The target is a DUF1844 domain-containing protein from a Myxococcales bacterium.

Target sequence: MTDQSKTKKSEGSSIDFSGFVLSLAQSAAIDLGDAPHKDTGKVERDLPQAKQTIDILHLLRAKTQGNLDGDETRLLDGLLYQLQISFVEAQQLKK

Starting nanobody, numbered sequentially rather than by an antibody scheme: DVQLQASGGGSVQAGGSLRLSCVASQNISNFFMMGWYRQVPGSQRERVALIVLRLILYAGSVEGRFTISRDNAKNSIYLQMNNLKPEDSAVYYCRAFNSGDYWGQGTQVTVSS

Co-folded model of the target and the binder:
Amino acid sequence: MTDQSKTKKSEGSSIDFSGFVLSLAQSAAIDLGDAPHKDTGKVERDLPQAKQTIDILHLLRAKTQGNLDGDETRLLDGLLYQLQISFVEAQQLKK
Amino acid sequence: DVQLQASGGGSVQAGGSLRLSCVASQNISNFFMMGWYRQVPGSQRERVALIVLRLILYAGSVEGRFTISRDNAKNSIYLQMNNLKPEDSAVYYCRAFNSGDYWGQGTQVTVSS
Repeated sequence: MTDQSKTKKSEGSSIDFSGFVLSLAQSAAIDLGDAPHKDTGKVERDLPQAKQTIDILHLLRAKTQGNLDGDETRLLDGLLYQLQISFVEAQQLKK
Repeated sequence: DVQLQASGGGSVQAGGSLRLSCVASQNISNFFMMGWYRQVPGSQRERVALIVLRLILYAGSVEGRFTISRDNAKNSIYLQMNNLKPEDSAVYYCRAFNSGDYWGQGTQVTVSS
């Protein structure tokens, strides 16, 4: 039996909430210096941009309240918590 | 493009254990997320376990029984599944996210009572 080994490109219209949240969270993590930039491989902080992305995630959480299953809720809440801690840590390292 | 190959599924009696492996075709050291999902026919895939940065998440139904781990040297993640129950029967998929969303082929886990 042959399973699909590739991503579901033909189902791009189907919403994968966790993928969307992960994309935003990764952008924030990069701007916090927790992950390298994909293009350069370098770790560079941009705290104003990170703050903006974290705010977008908060907005998303507010707009989806009551419409997420438990797993989606734990993912979004866990990521926001971790990103907030990382933001505070990054502010302490800026010089 | 990242290729993910899941393996280690099989049949086991309730109370038993299995260890799933997922090998990536690329270096995973900088991957933002890797994890395991499972699906029963006719249902949506559900999250089983994820590693995202310093965050490790488990579905409530598997917490305390399953352990996810990551071995960057082998470009692999693992799912140690202990005290298996019939409701754990599913196709298990590995997933990676690093500026793209990648899914592996599934591996079947069947737990008989």

All structures and effects described here come from a prediction model, not from measurement, and real binding may differ.

Y58L, in the nanobody's CDR2, scored level with the starting design and was not kept. The tyrosine only grazed target R74, and leucine similarly brushed R74 and D71, so the ring apparently contributed little.

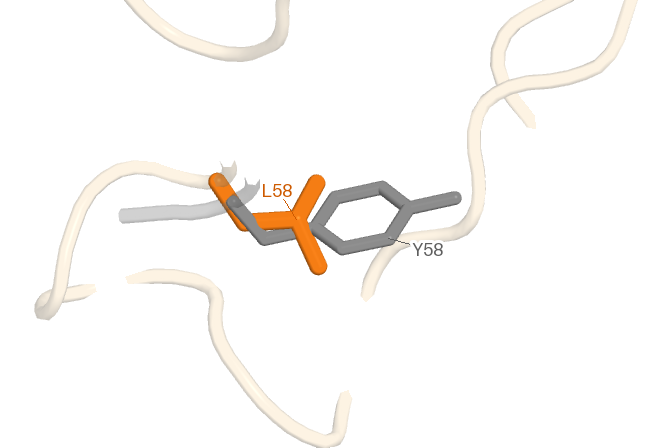
Y58L, with the old side chain in gray and the new one in orange; target residues are blue in these close-ups, but none is near enough to appear here. In every panel, a dashed line is a polar contact in that particular model; the text goes by what most predictions agree on, which may be fewer bonds.

N30S, in CDR1, left predicted affinity essentially unchanged and was dropped. The pose shifted, but serine rested against P36 in a target loop just as asparagine had.

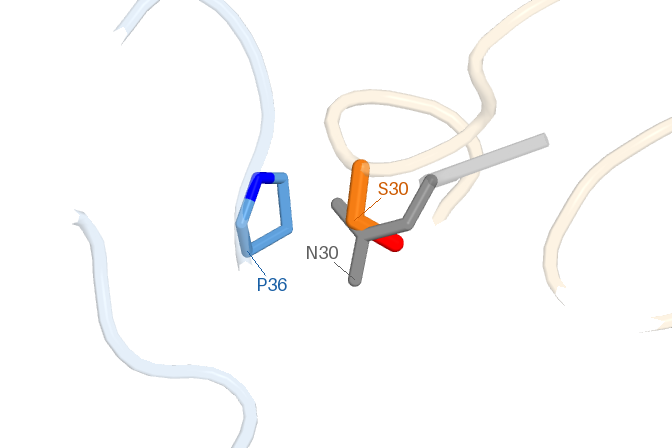
N30S beside target P36.

With V52P in CDR2, predicted binding was far weaker. Valine had packed against the target's helical residues L22 and L79, whereas the proline variant could not be placed reliably and was discarded. Proline restricts the backbone and lacks an amide hydrogen, so it may have distorted the loop.

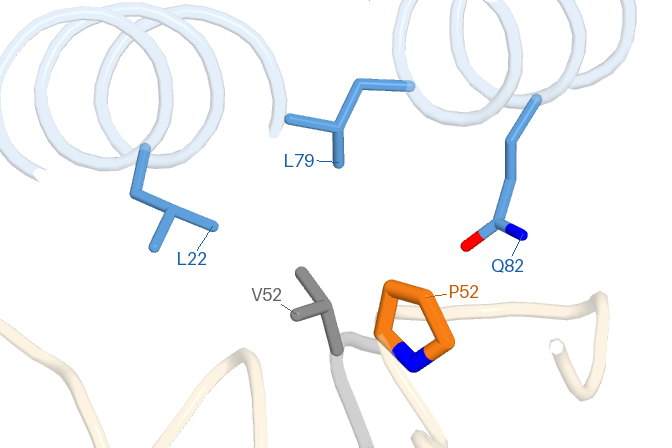
V52P with target L22, L79 and Q82.

N98Y, in CDR3, scored above the starting design and became the parent sequence. Asparagine had made only marginal contact with target Q26, while the tyrosine variant formed a hydrogen bond to it involving the backbone. The larger residue may have seated the loop better against the helix.

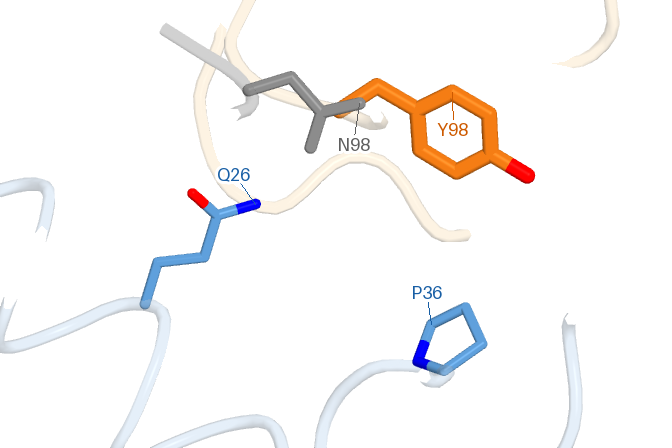
N98Y with target Q26 and P36.

L57V, in CDR2, increased predicted affinity greatly and was carried forward. Both leucine and valine packed against target L75, so the contacts do not account for the gain.

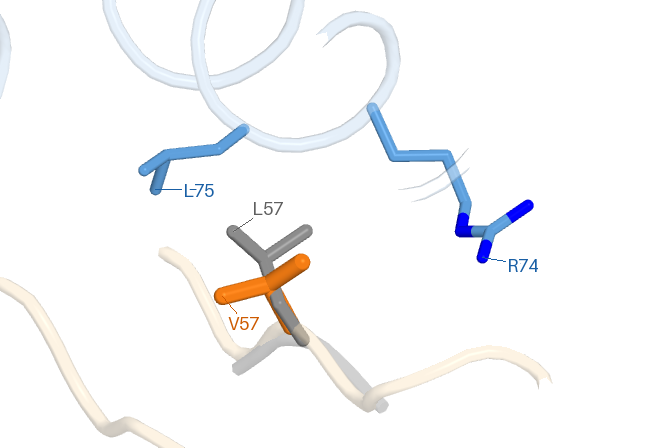
L57V with target R74 and L75.

N30S, tried again on this parent sequence, made no appreciable difference and was left out. Both side chains now only skimmed target P36, which suggests a peripheral position.

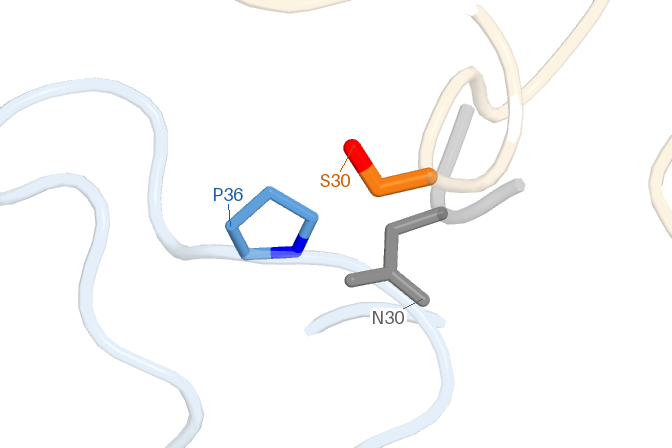
N30S in the updated parent sequence, near target P36.

Y58R was predicted to destabilize the complex severely, so tyrosine stayed. It had lightly touched target D71 and R74, and arginine retained only the glancing contact with R74. Binder V52 and L55 also lost their backbone hydrogen bonds to target Q82. Since neutral leucine had been tolerated, a positive charge near R74 may have pushed CDR2 out of place.

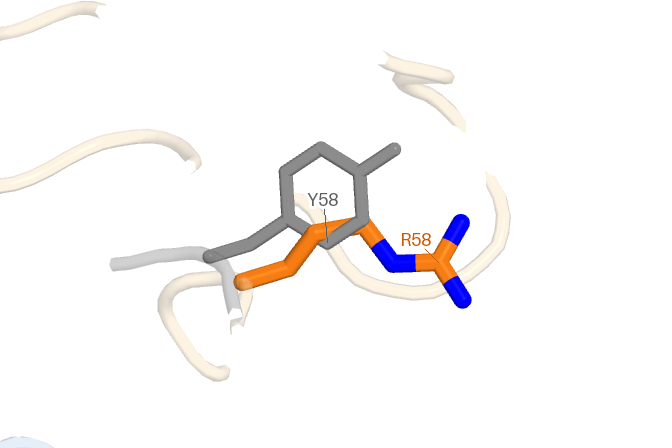
Y58R, with no target residue close enough to be drawn.

L53P, also in CDR2, scored far below the parent sequence and was rejected. Leucine had lain against target D34, whereas proline just reached Q82. Binder F97 gained packing on target S23, but the backbone hydrogen bonds from binder V52 and L55 to Q82 again disappeared. As at position 52, proline probably disturbed the shape of the loop.

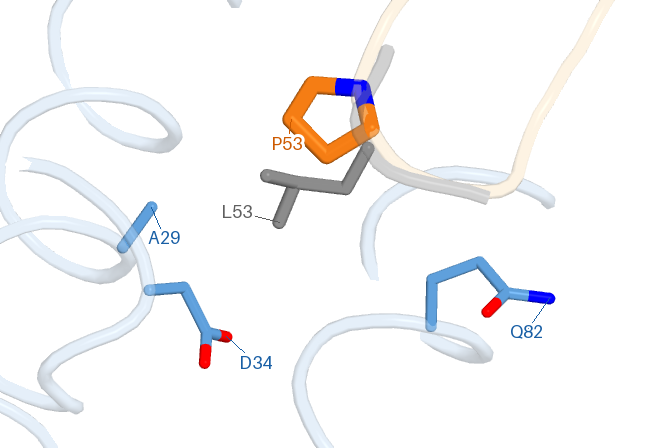
L53P with target A29, D34 and Q82.

Predicted binding was much weaker with L55Q in CDR2, and it was not adopted. Leucine had covered target G78 and L79 and made a backbone hydrogen bond to Q82; with glutamine, no dependable pose emerged. Glycine leaves an open patch on a helix that a hydrophobic side chain can fill, and a polar amide is likely a poor fit there.

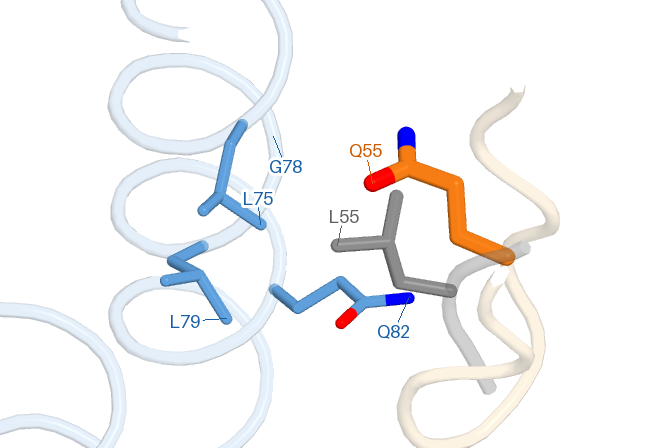
L55Q with target L75, G78, L79 and Q82.

F97S, in CDR3, was predicted to stabilize the complex and joined the parent sequence. Phenylalanine had packed against target L22, while serine made only a faint contact with Q26. Losing hydrophobic packing is normally costly, so the contacts alone do not explain this result. Possibly the ring had crowded the interface.

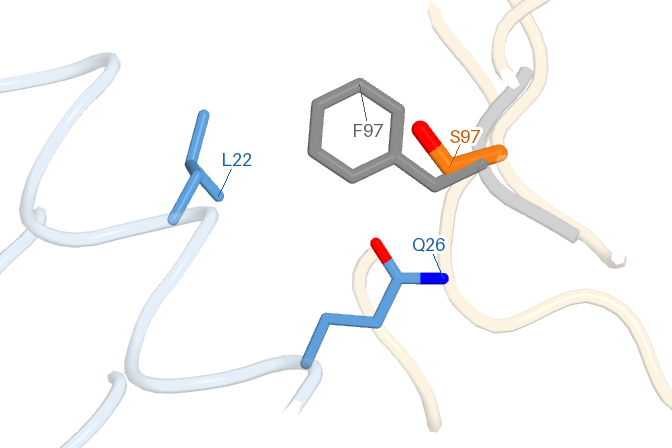
F97S with target L22 and Q26.

Predicted affinity increased with V57W, which was also retained. Valine had by now been packing on target R74 and L75. Tryptophan kept both, extended to D71 and hydrogen-bonded to that residue's backbone. An indole suits such a site, offering a broad face for aliphatic side chains and an NH for a carbonyl. Elsewhere, binder M33 gained packing on target L22 and binder E63 formed a salt bridge with target R74, although binder V52 lost its backbone hydrogen bond to Q82.

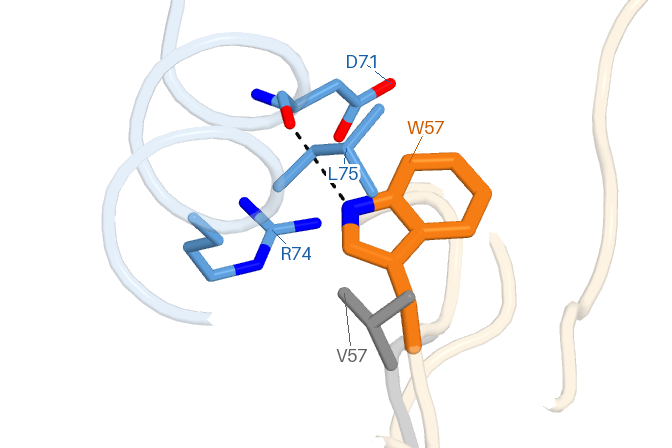
V57W with target D71, R74 and L75.

L55Y scored on a par with the parent sequence, so leucine remained. Tyrosine preserved the packing on target G78 and L79, added L75, and exchanged the backbone hydrogen bond to Q82 for a bond to the backbone of R74. Unlike glutamine, it could cover the nonpolar patch, which probably explains why it was tolerated.

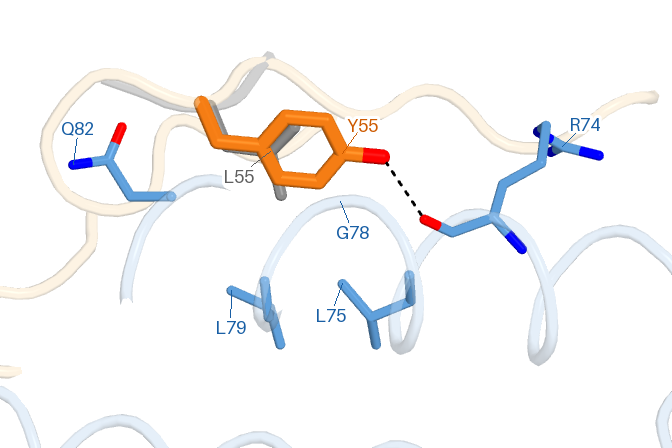
L55Y with target R74, L75, G78, L79 and Q82.

S97E had no clear effect on predicted binding and was set aside. Where serine had scarcely met target Q26, glutamate packed against it and formed a salt bridge with target K38. Exposed ion pairs often yield little, because both charges must give up some hydration.

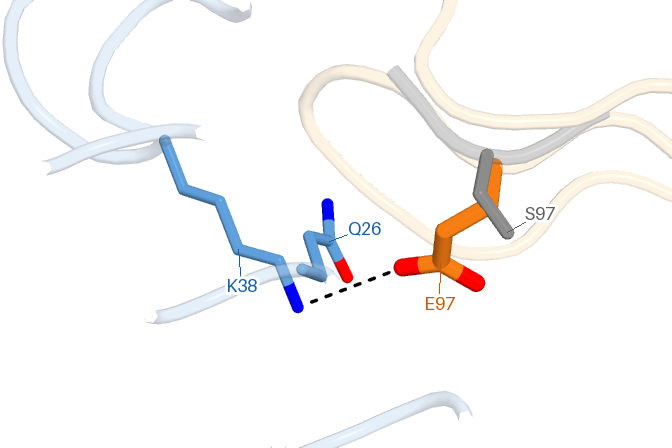
S97E with target Q26 and K38.

Predicted affinity held steady with L55F, which was not taken forward. Phenylalanine packed on target L75 and Q82 as well as G78 and L79, but lacked leucine's backbone hydrogen bond to Q82, and binder V52 lost its packing on target L22. These gains and losses may have canceled out.

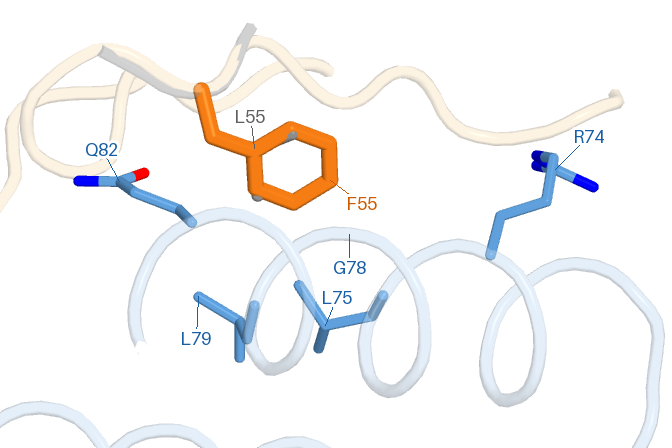
L55F with target R74, L75, G78, L79 and Q82.

W57L, restoring the original residue, decreased predicted affinity sharply, and tryptophan was kept. Leucine still packed on target R74 and L75 but gave up both the packing and the hydrogen bond at D71. Binder M33 lost contact with target L22, and binder Y58 lost a backbone hydrogen bond to R74; recovering the bond between binder V52 and Q82 did not compensate. The reach to D71 plausibly explains tryptophan's advantage, but size alone cannot explain this position, since the smaller valine had also beaten leucine.

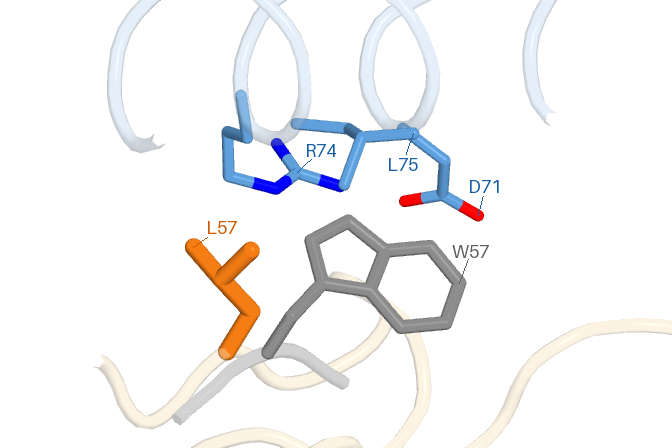
W57L with target D71, R74 and L75.

R54G, in CDR2, scored about the same as the parent sequence and was not incorporated. Arginine had leaned on target Q82, which glycine hardly touched, so that side-chain contact appeared dispensable.

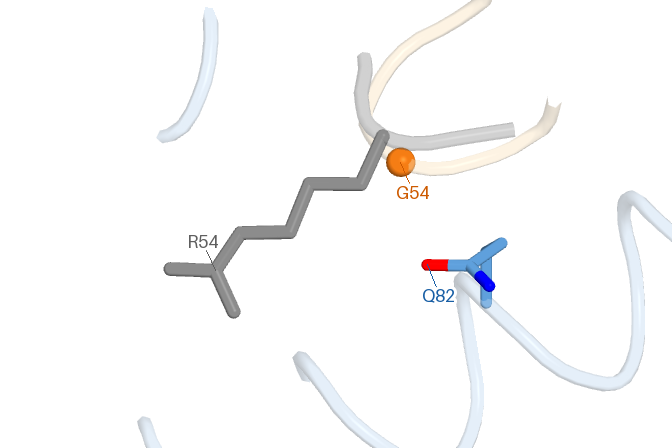
R54G next to target Q82.

The best design overall carried L57W/F97S/N98Y. It scored far above the starting nanobody, and its interface was predicted with confidence.

Final sequence: DVQLQASGGGSVQAGGSLRLSCVASQNISNFFMMGWYRQVPGSQRERVALIVLRLIWYAGSVEGRFTISRDNAKNSIYLQMNNLKPEDSAVYYCRASYSGDYWGQGTQVTVSS

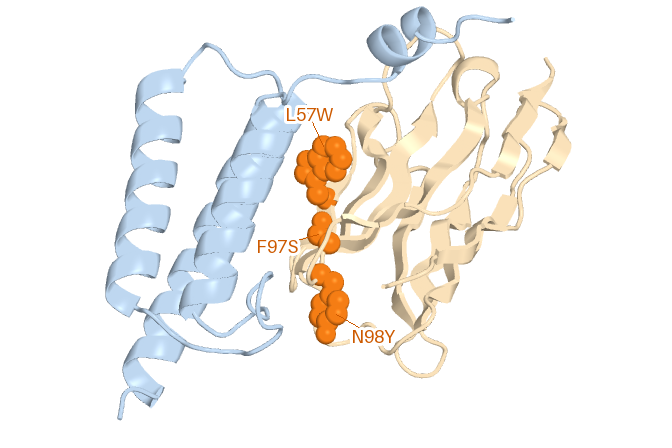
The final complex, with the target in pale blue, the nanobody in pale orange and side chains that differ from the start as orange spheres.

For this target, the predictions favor a binder that covers the helical surface around L22, L75, G78 and L79, mainly with CDR2. At binder position 57 they prefer tryptophan, spanning target D71, R74 and L75 and bonding to the D71 backbone. Position 55 needs a hydrophobic or aromatic side chain over G78 and L79, with leucine, phenylalanine and tyrosine performing alike. Binder V52, against target L22 and L79, and binder L53, against A29, D34 and Q82, are worth keeping, although only proline was tested in their place. In CDR3, near target Q26, the predictions favor tyrosine at 98 and serine or glutamate over phenylalanine at 97.

The final model also had binder F32 against target A25, Q26 and A29, binder M33 against L22, and salt bridges from framework R47 and E63 to target D16 and R74, respectively, but none of these binder residues was varied. Binder positions 30 and 54 tolerated smaller residues. The predictions argue against proline at 52 or 53, glutamine at 55, leucine at 57 and arginine at 58, and they suggest that an extra contact or salt bridge does not by itself make a better design.